Substitutions in a nanobody designed against PqqD

The target is the pyrroloquinoline quinone biosynthesis peptide chaperone PqqD, from unclassified Rhodospirillales: MNPALSEDGILVLPPWVRLRFDPVRGRHVLLAPERVLFPCPTAVAILERLGEGRRFGDLVETLAAEFDAPREVIARDVRAMMEDLLAQDFLTLRPSETVDG

The starting nanobody, numbered sequentially along its chain, is: QVQLQESGGGLVQAGGSLRLSCAASGSVFTTFKMGWYRQAPGKQREFVAISIFASLIDAGSVKGRFTISRDNAKNTVYLQMNSLEPEDTAVYYCNVDTWTGDYWGQGTQVTVSA

All the structures and binding effects described here are computed, and none is measured.

Is binding to the target preserved in the variant with S55→T and T100→I? Yes, predicted binding is essentially preserved. In the binder's CDR2 loop, S55 hydrogen-bonds to the backbone of target F67 and D68, and threonine, which also has a hydroxyl, keeps those bonds. In CDR3, position 100 only grazes the target with either side chain. Elsewhere, binder F29 loses contact with target A80, and binder F32 with target C40, at no evident net cost. The parent sequence, the best design so far, stays unchanged.

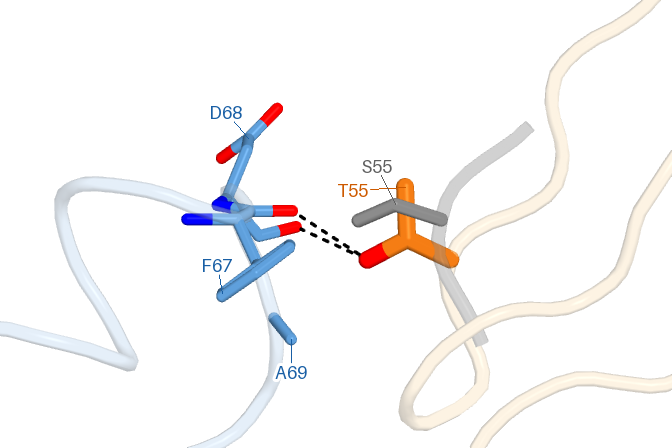
S55→T beside target F67, D68 and A69, with the old side chain in gray, the new one in orange and target residues in blue. In every panel, a dashed line is a polar contact in that particular model; a bond that most other predictions lack is treated as absent in the text.

Would W99→Y with D102→E strengthen how the binder grips the target? Yes, the pair strengthens predicted binding. In CDR3, tyrosine gives up the tryptophan's contacts with target L37, P39 and A43, but still rests against M81, D84 and L85. It also keeps the hydrogen bond to target D84 and the backbone pairing with target C40. Binder E102 lies against target P41 as the aspartate did, and binder A54 gains contact with target V73. Either substitution could be responsible, and both enter the parent sequence.

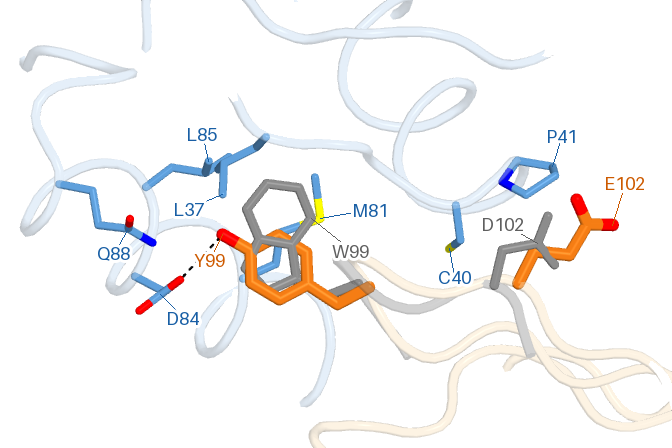
W99→Y and D102→E with target residues including C40, P41, M81, D84 and L85.

Do F32→N and K33→S render the binder less effective? Yes, it is predicted to be far less effective, and it can no longer be placed reliably on the target. In the parent sequence, F32 of CDR1 sits among target C40, T42, A43, I46, D77 and M81, while binder K33 only brushes target T42. A small, polar asparagine is probably a poor replacement for a ring on this largely nonpolar patch, though the lysine's loss may also contribute.

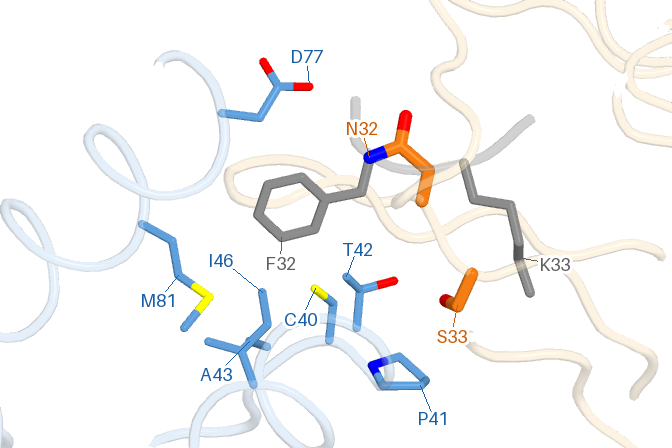
F32→N and K33→S with target residues including C40, T42, I46, D77 and M81.

What is the verdict on D97→Q: tighter, looser or the same binding? Looser, by prediction. D97 in CDR3 lies against target C40 and T42 and hydrogen-bonds to both the backbone and side chain of T42. In this model, glutamine merely skims target C40 and P41, and binder T30 shifts from target D77 to M81. Target T42 is near the start of a helix, where exposed backbone NH groups often favor a short, negatively charged partner, so the longer, neutral glutamine may be a poorer match.

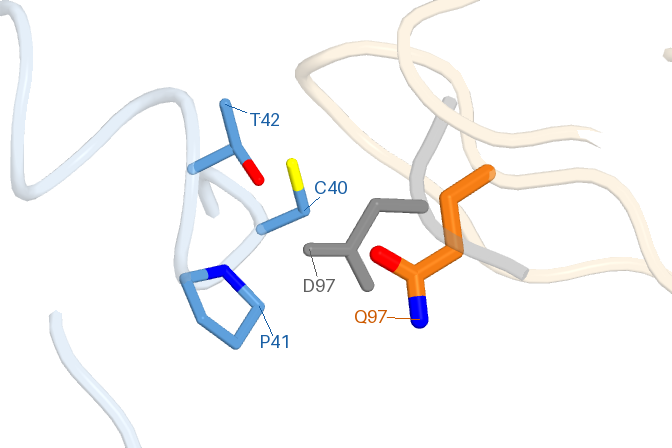
D97→Q beside target C40, P41 and T42.

Does binding survive Y99→D together with T100→S? It is predicted to be greatly reduced, with no dependable bound arrangement. Binder T100 has only glancing contacts in the parent sequence, whereas Y99 covers target M81 and L85 and hydrogen-bonds to D84. Aspartate removes the ring and would bring a negative charge near target D84. That seems the likelier cause, although this variant does not separate the substitutions.

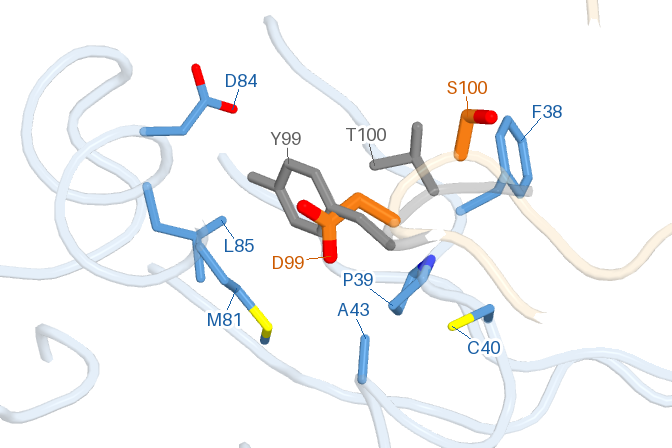
Y99→D and T100→S laid onto the earlier design's pose, with target residues including C40, M81, D84 and L85.

Would I52→M and S55→I give the binder a firmer grip? No, the predicted grip is much weaker, and the variant's position on the target is uncertain. In the parent sequence, binder I52 leans on target F67 while S55 bonds to the backbone of target F67 and D68. An isoleucine side chain at 55 cannot make those bonds, which may explain part of the loss. The more flexible methionine at 52 could matter too.

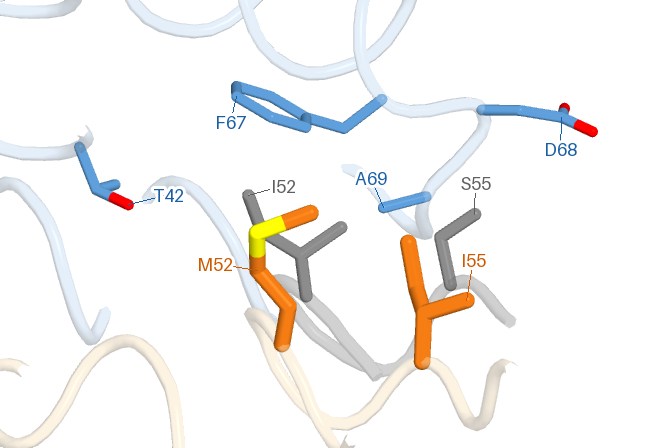
I52→M and S55→I with target T42, F67, D68 and A69.

Is the binder less effective with T30→S and D97→N? Yes, far less in the prediction, which yields no trustworthy complex. Both substitutions look mild. Serine removes a methyl group from binder T30, which rests on target D77, and asparagine keeps the size of binder D97 but removes its charge. The result fits a preference for a carboxylate beside target T42, but a cost at position 30 cannot be excluded.

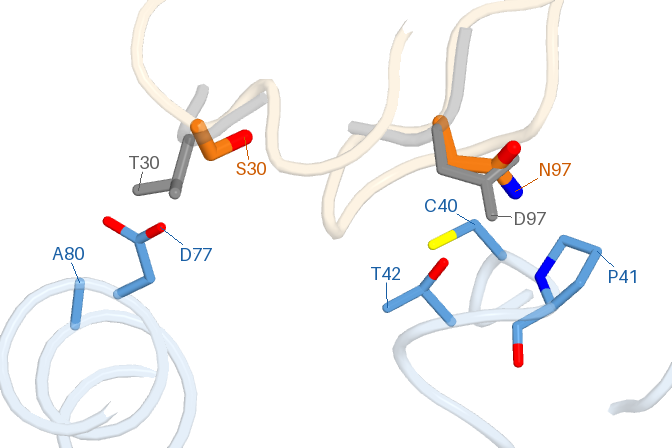
T30→S and D97→N laid onto the earlier design's pose, with target C40, P41, T42, D77 and A80.

Does T98→I make binding tighter, looser or no different? Tighter, in the computation. This CDR3 position only grazes target C40 before and after, and binder F29 loses its contact with target A80, so the contacts do not explain the gain. Isoleucine keeps threonine's branched shape while replacing the hydroxyl with hydrocarbon, which might suit the loop itself. I98 joins the parent sequence.

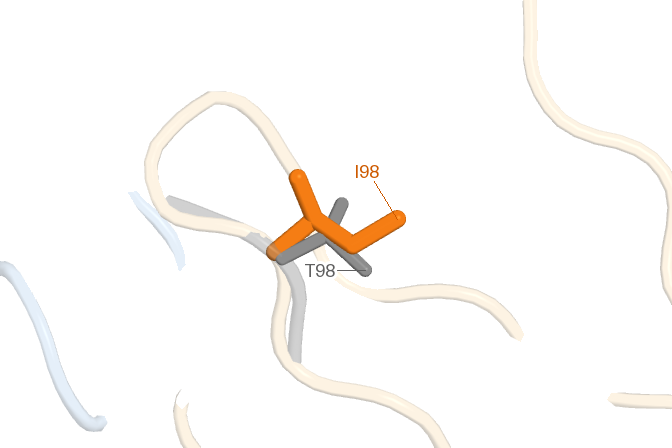
T98→I, with no target residue close enough to be drawn.

Is binding preserved in the variant carrying M34→A and D97→Q? No, predicted binding is reduced. Binder position 34, in CDR1, has no lasting target contact with either side chain. This time Q97 keeps the hydrogen bonds to target T42, with its packing moving from target C40 and T42 to C40 and P41. Binder F32 also loses touch with target C40. Keeping those hydrogen bonds is apparently not enough, although shrinking M34 could carry its own cost inside the binder.

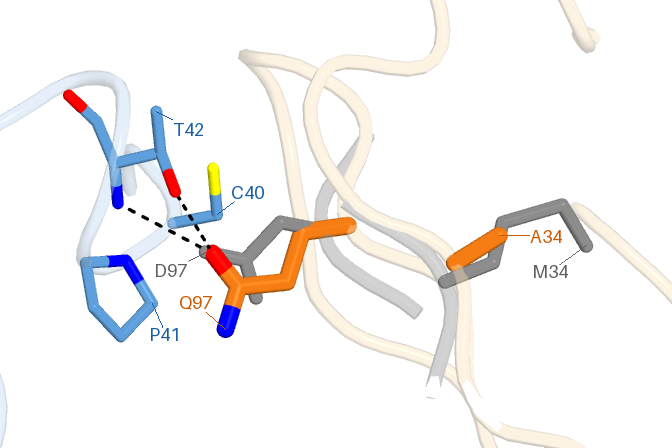
M34→A and D97→Q, shown with target C40, P41 and T42.

Would K33→A strengthen the binder's hold? No, it weakens the predicted hold. Lysine and alanine at this CDR1 position both make only faint contact with target T42, so the interface offers no clear explanation. The lysine may help through its charge or by supporting neighboring binder residues.

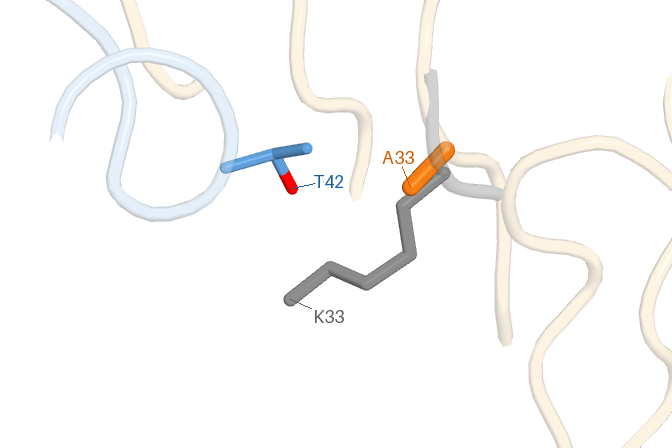
K33→A beside target T42.

Does D97→Q alone make the binder less effective now that the parent sequence carries I98? Yes, it is again predicted to be less effective. Glutamine lies against target C40 and P41 and retains the hydrogen bonds to T42, while binder E102 loses its contact with target P41. Since the bonds persist, aspartate's advantage plausibly lies in its charge or shorter reach.

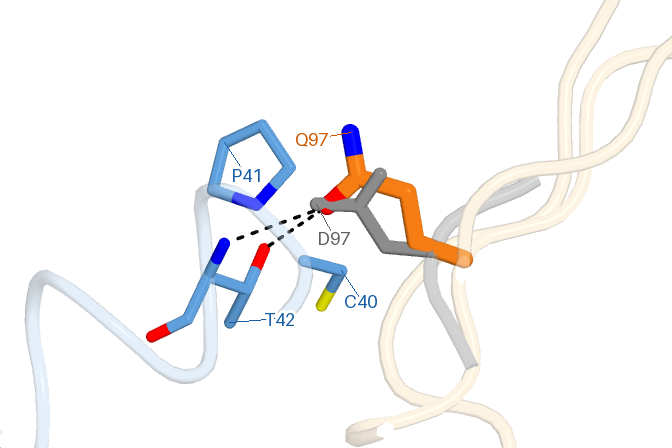
D97→Q with target C40, P41 and T42.

Tighter, looser or the same with F29→L and D97→Q? Looser, according to the model. Leucine at 29 in CDR1 rests on target D84 just as phenylalanine does in the parent sequence. Binder Q97 again contacts target C40 and P41 and bonds to T42. Because D97→Q is unfavorable by itself, this variant says little about the leucine.

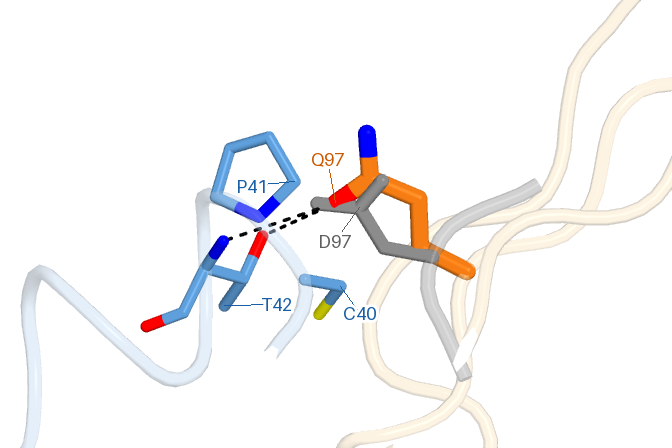
D97→Q next to target C40, P41 and T42.

Is binding preserved with T30→P and A54→G? Preserved and improved, in the prediction. Proline in CDR1 keeps the threonine's contact with target D77 and adds A80 on the same helix, while glycine in CDR2 gives up most of the alanine's contact with target V73. Proline may stiffen its loop and add nonpolar packing, and glycine may let CDR2 settle more comfortably. Their effects are not separated, and both pass into the parent sequence.

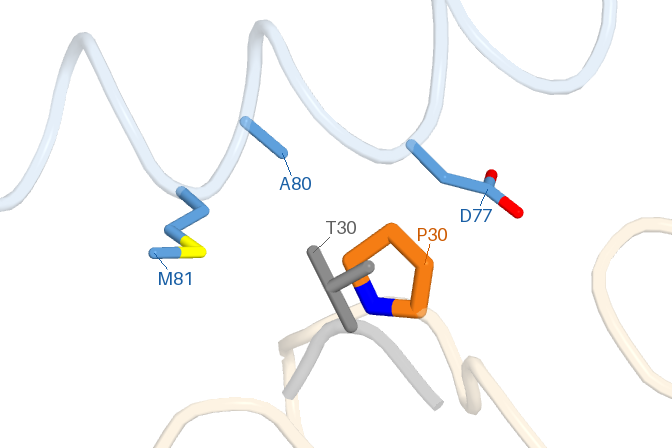
T30→P beside target D77, A80 and M81.

Would P30→T with Y99→F strengthen the grip on the target? No, the modelled grip is far weaker. Returning binder position 30 to threonine loses the contact with target A80. Phenylalanine at 99 keeps the backbone pairing with target C40 and sits against A43, M81 and L85, but has no hydroxyl to bond to D84. Binder F29 also parts from target D84, and binder F53 from target V78. The missing hydrogen bond is a plausible contributor, since both tryptophan and tyrosine supply it, but the proline is lost at the same time.

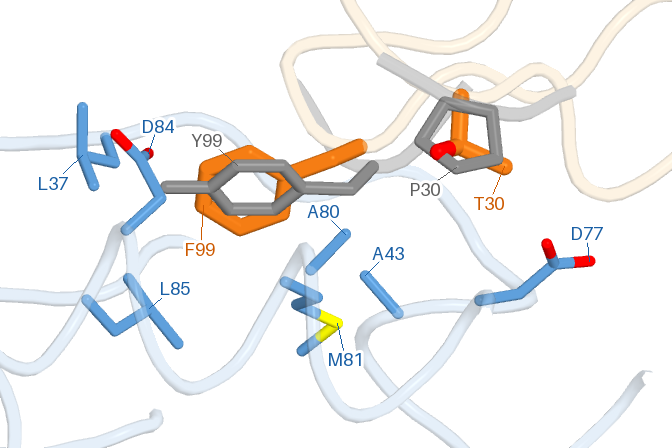
P30→T and Y99→F with target residues including D77, A80, M81, D84 and L85.

Do F29→R and S55→A leave the binder less effective? Yes, computed binding is weaker. Arginine at 29 turns a packing contact with target D84 into a salt bridge. Alanine at 55 touches target A69 but loses the hydrogen bonds to the backbone of F67 and D68. One reading is that the salt bridge, probably exposed to water, cannot repay the loss of the serine hydroxyl.

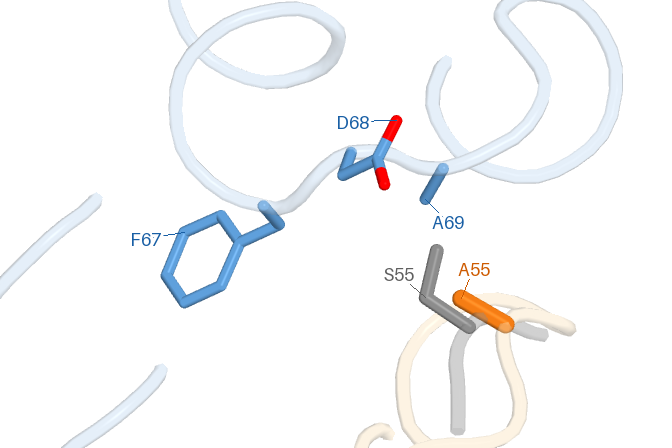
S55→A beside target F67, D68 and A69.

What is the verdict on G101→K with E102→D: tighter, looser or unchanged? Much looser, by prediction. In CDR3, lysine only skirts target R27, F38 and C40, hardly more than glycine does. Aspartate at 102 keeps the contact with target P41 and even gains a salt bridge to target R27, so the contacts do not account for the drop. The loop may need glycine's flexibility, or the lysine's charge may be unwelcome near that arginine.

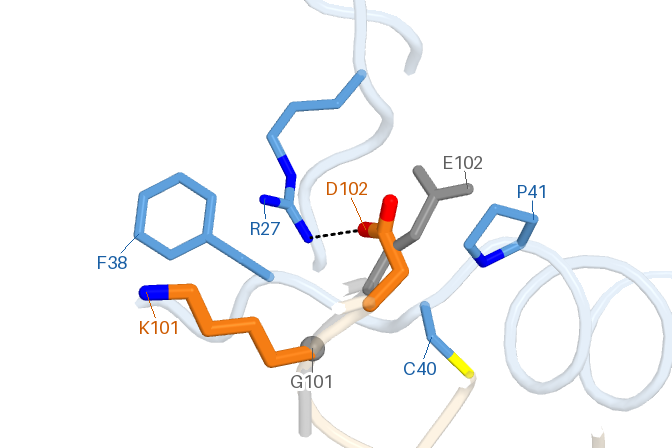
G101→K and E102→D with target R27, F38, C40 and P41.

Does the variant with F53→W and S55→L preserve binding? No, binding is predicted to be reduced. Binder F53 nestles among target T42, F67, I74, D77 and V78. The larger tryptophan reaches target I46 and V73 and hydrogen-bonds to D77, but leaves V78. Leucine at 55 trades the serine's hydrogen bonds for packing against target F67 and A69, and that trade may outweigh anything the larger ring offers.

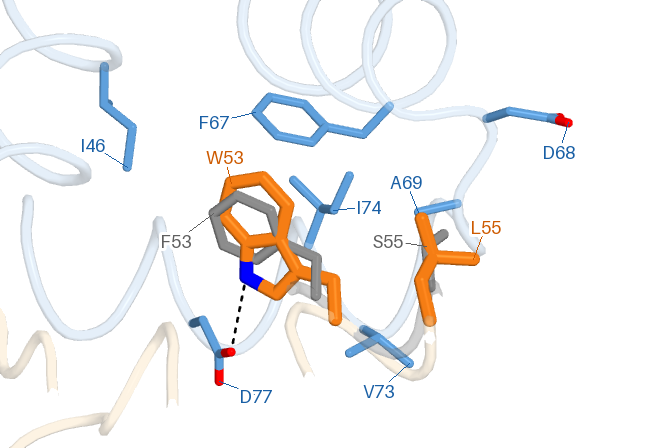
F53→W and S55→L with target residues including I46, F67, A69, V73 and D77.

Would S55→L by itself strengthen the grip? No, it weakens predicted binding greatly. Leucine lies against target D68 and A69 without bonding to the backbone, and binder F53 loses its contacts with target D77 and V78. This isolates position 55 and suggests that nonpolar bulk cannot replace a small hydroxyl side chain there. The milder loss alongside F53→W hints that tryptophan partly compensates, though it is never tried alone.

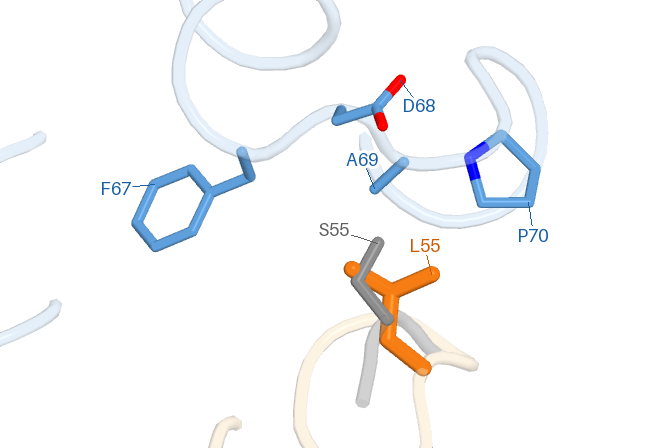
S55→L beside target F67, D68, A69 and P70.

The best design overall carries T30→P, A54→G, T98→I, W99→Y and D102→E. It is predicted to bind far better than the starting nanobody, with a confidently modelled interface. Its sequence is: QVQLQESGGGLVQAGGSLRLSCAASGSVFPTFKMGWYRQAPGKQREFVAISIFGSLIDAGSVKGRFTISRDNAKNTVYLQMNSLEPEDTAVYYCNVDIYTGEYWGQGTQVTVSA

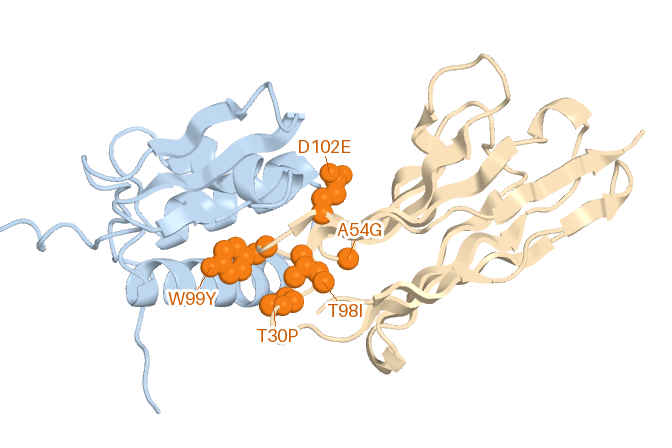
The whole final complex, with the target in pale blue, the binder in pale orange and the side chains that differ from the start as orange spheres.

The predictions favor a binder that lays aromatic rings against PqqD's helices. Binder F32 covers the patch around target A43, I46 and M81, F53 meets target F67, I74 and V78, and Y99 lies on target M81 and L85. At 99, the favored rings can also donate a hydrogen bond to target D84. Beside the rings, short polar side chains appear to anchor the interface: aspartate at binder 97 for the helix start at target T42, and serine or threonine at binder 55 for the backbone of target F67 and D68.

Around that core, the predictions favor binder I98 and K33 despite their scant contacts, along with P30 paired with G54, and E102 paired with Y99. They argue directly against glutamine at 97, leucine at 55 and alanine at 33. With less certainty, because the substitutions come in pairs, they also argue against small polar residues at 32 or 99 and lysine in place of G101. Neither variant that gains a salt bridge improves predicted binding, so keeping the rings and the short hydrogen-bonding side chains looks more valuable than adding charge pairs.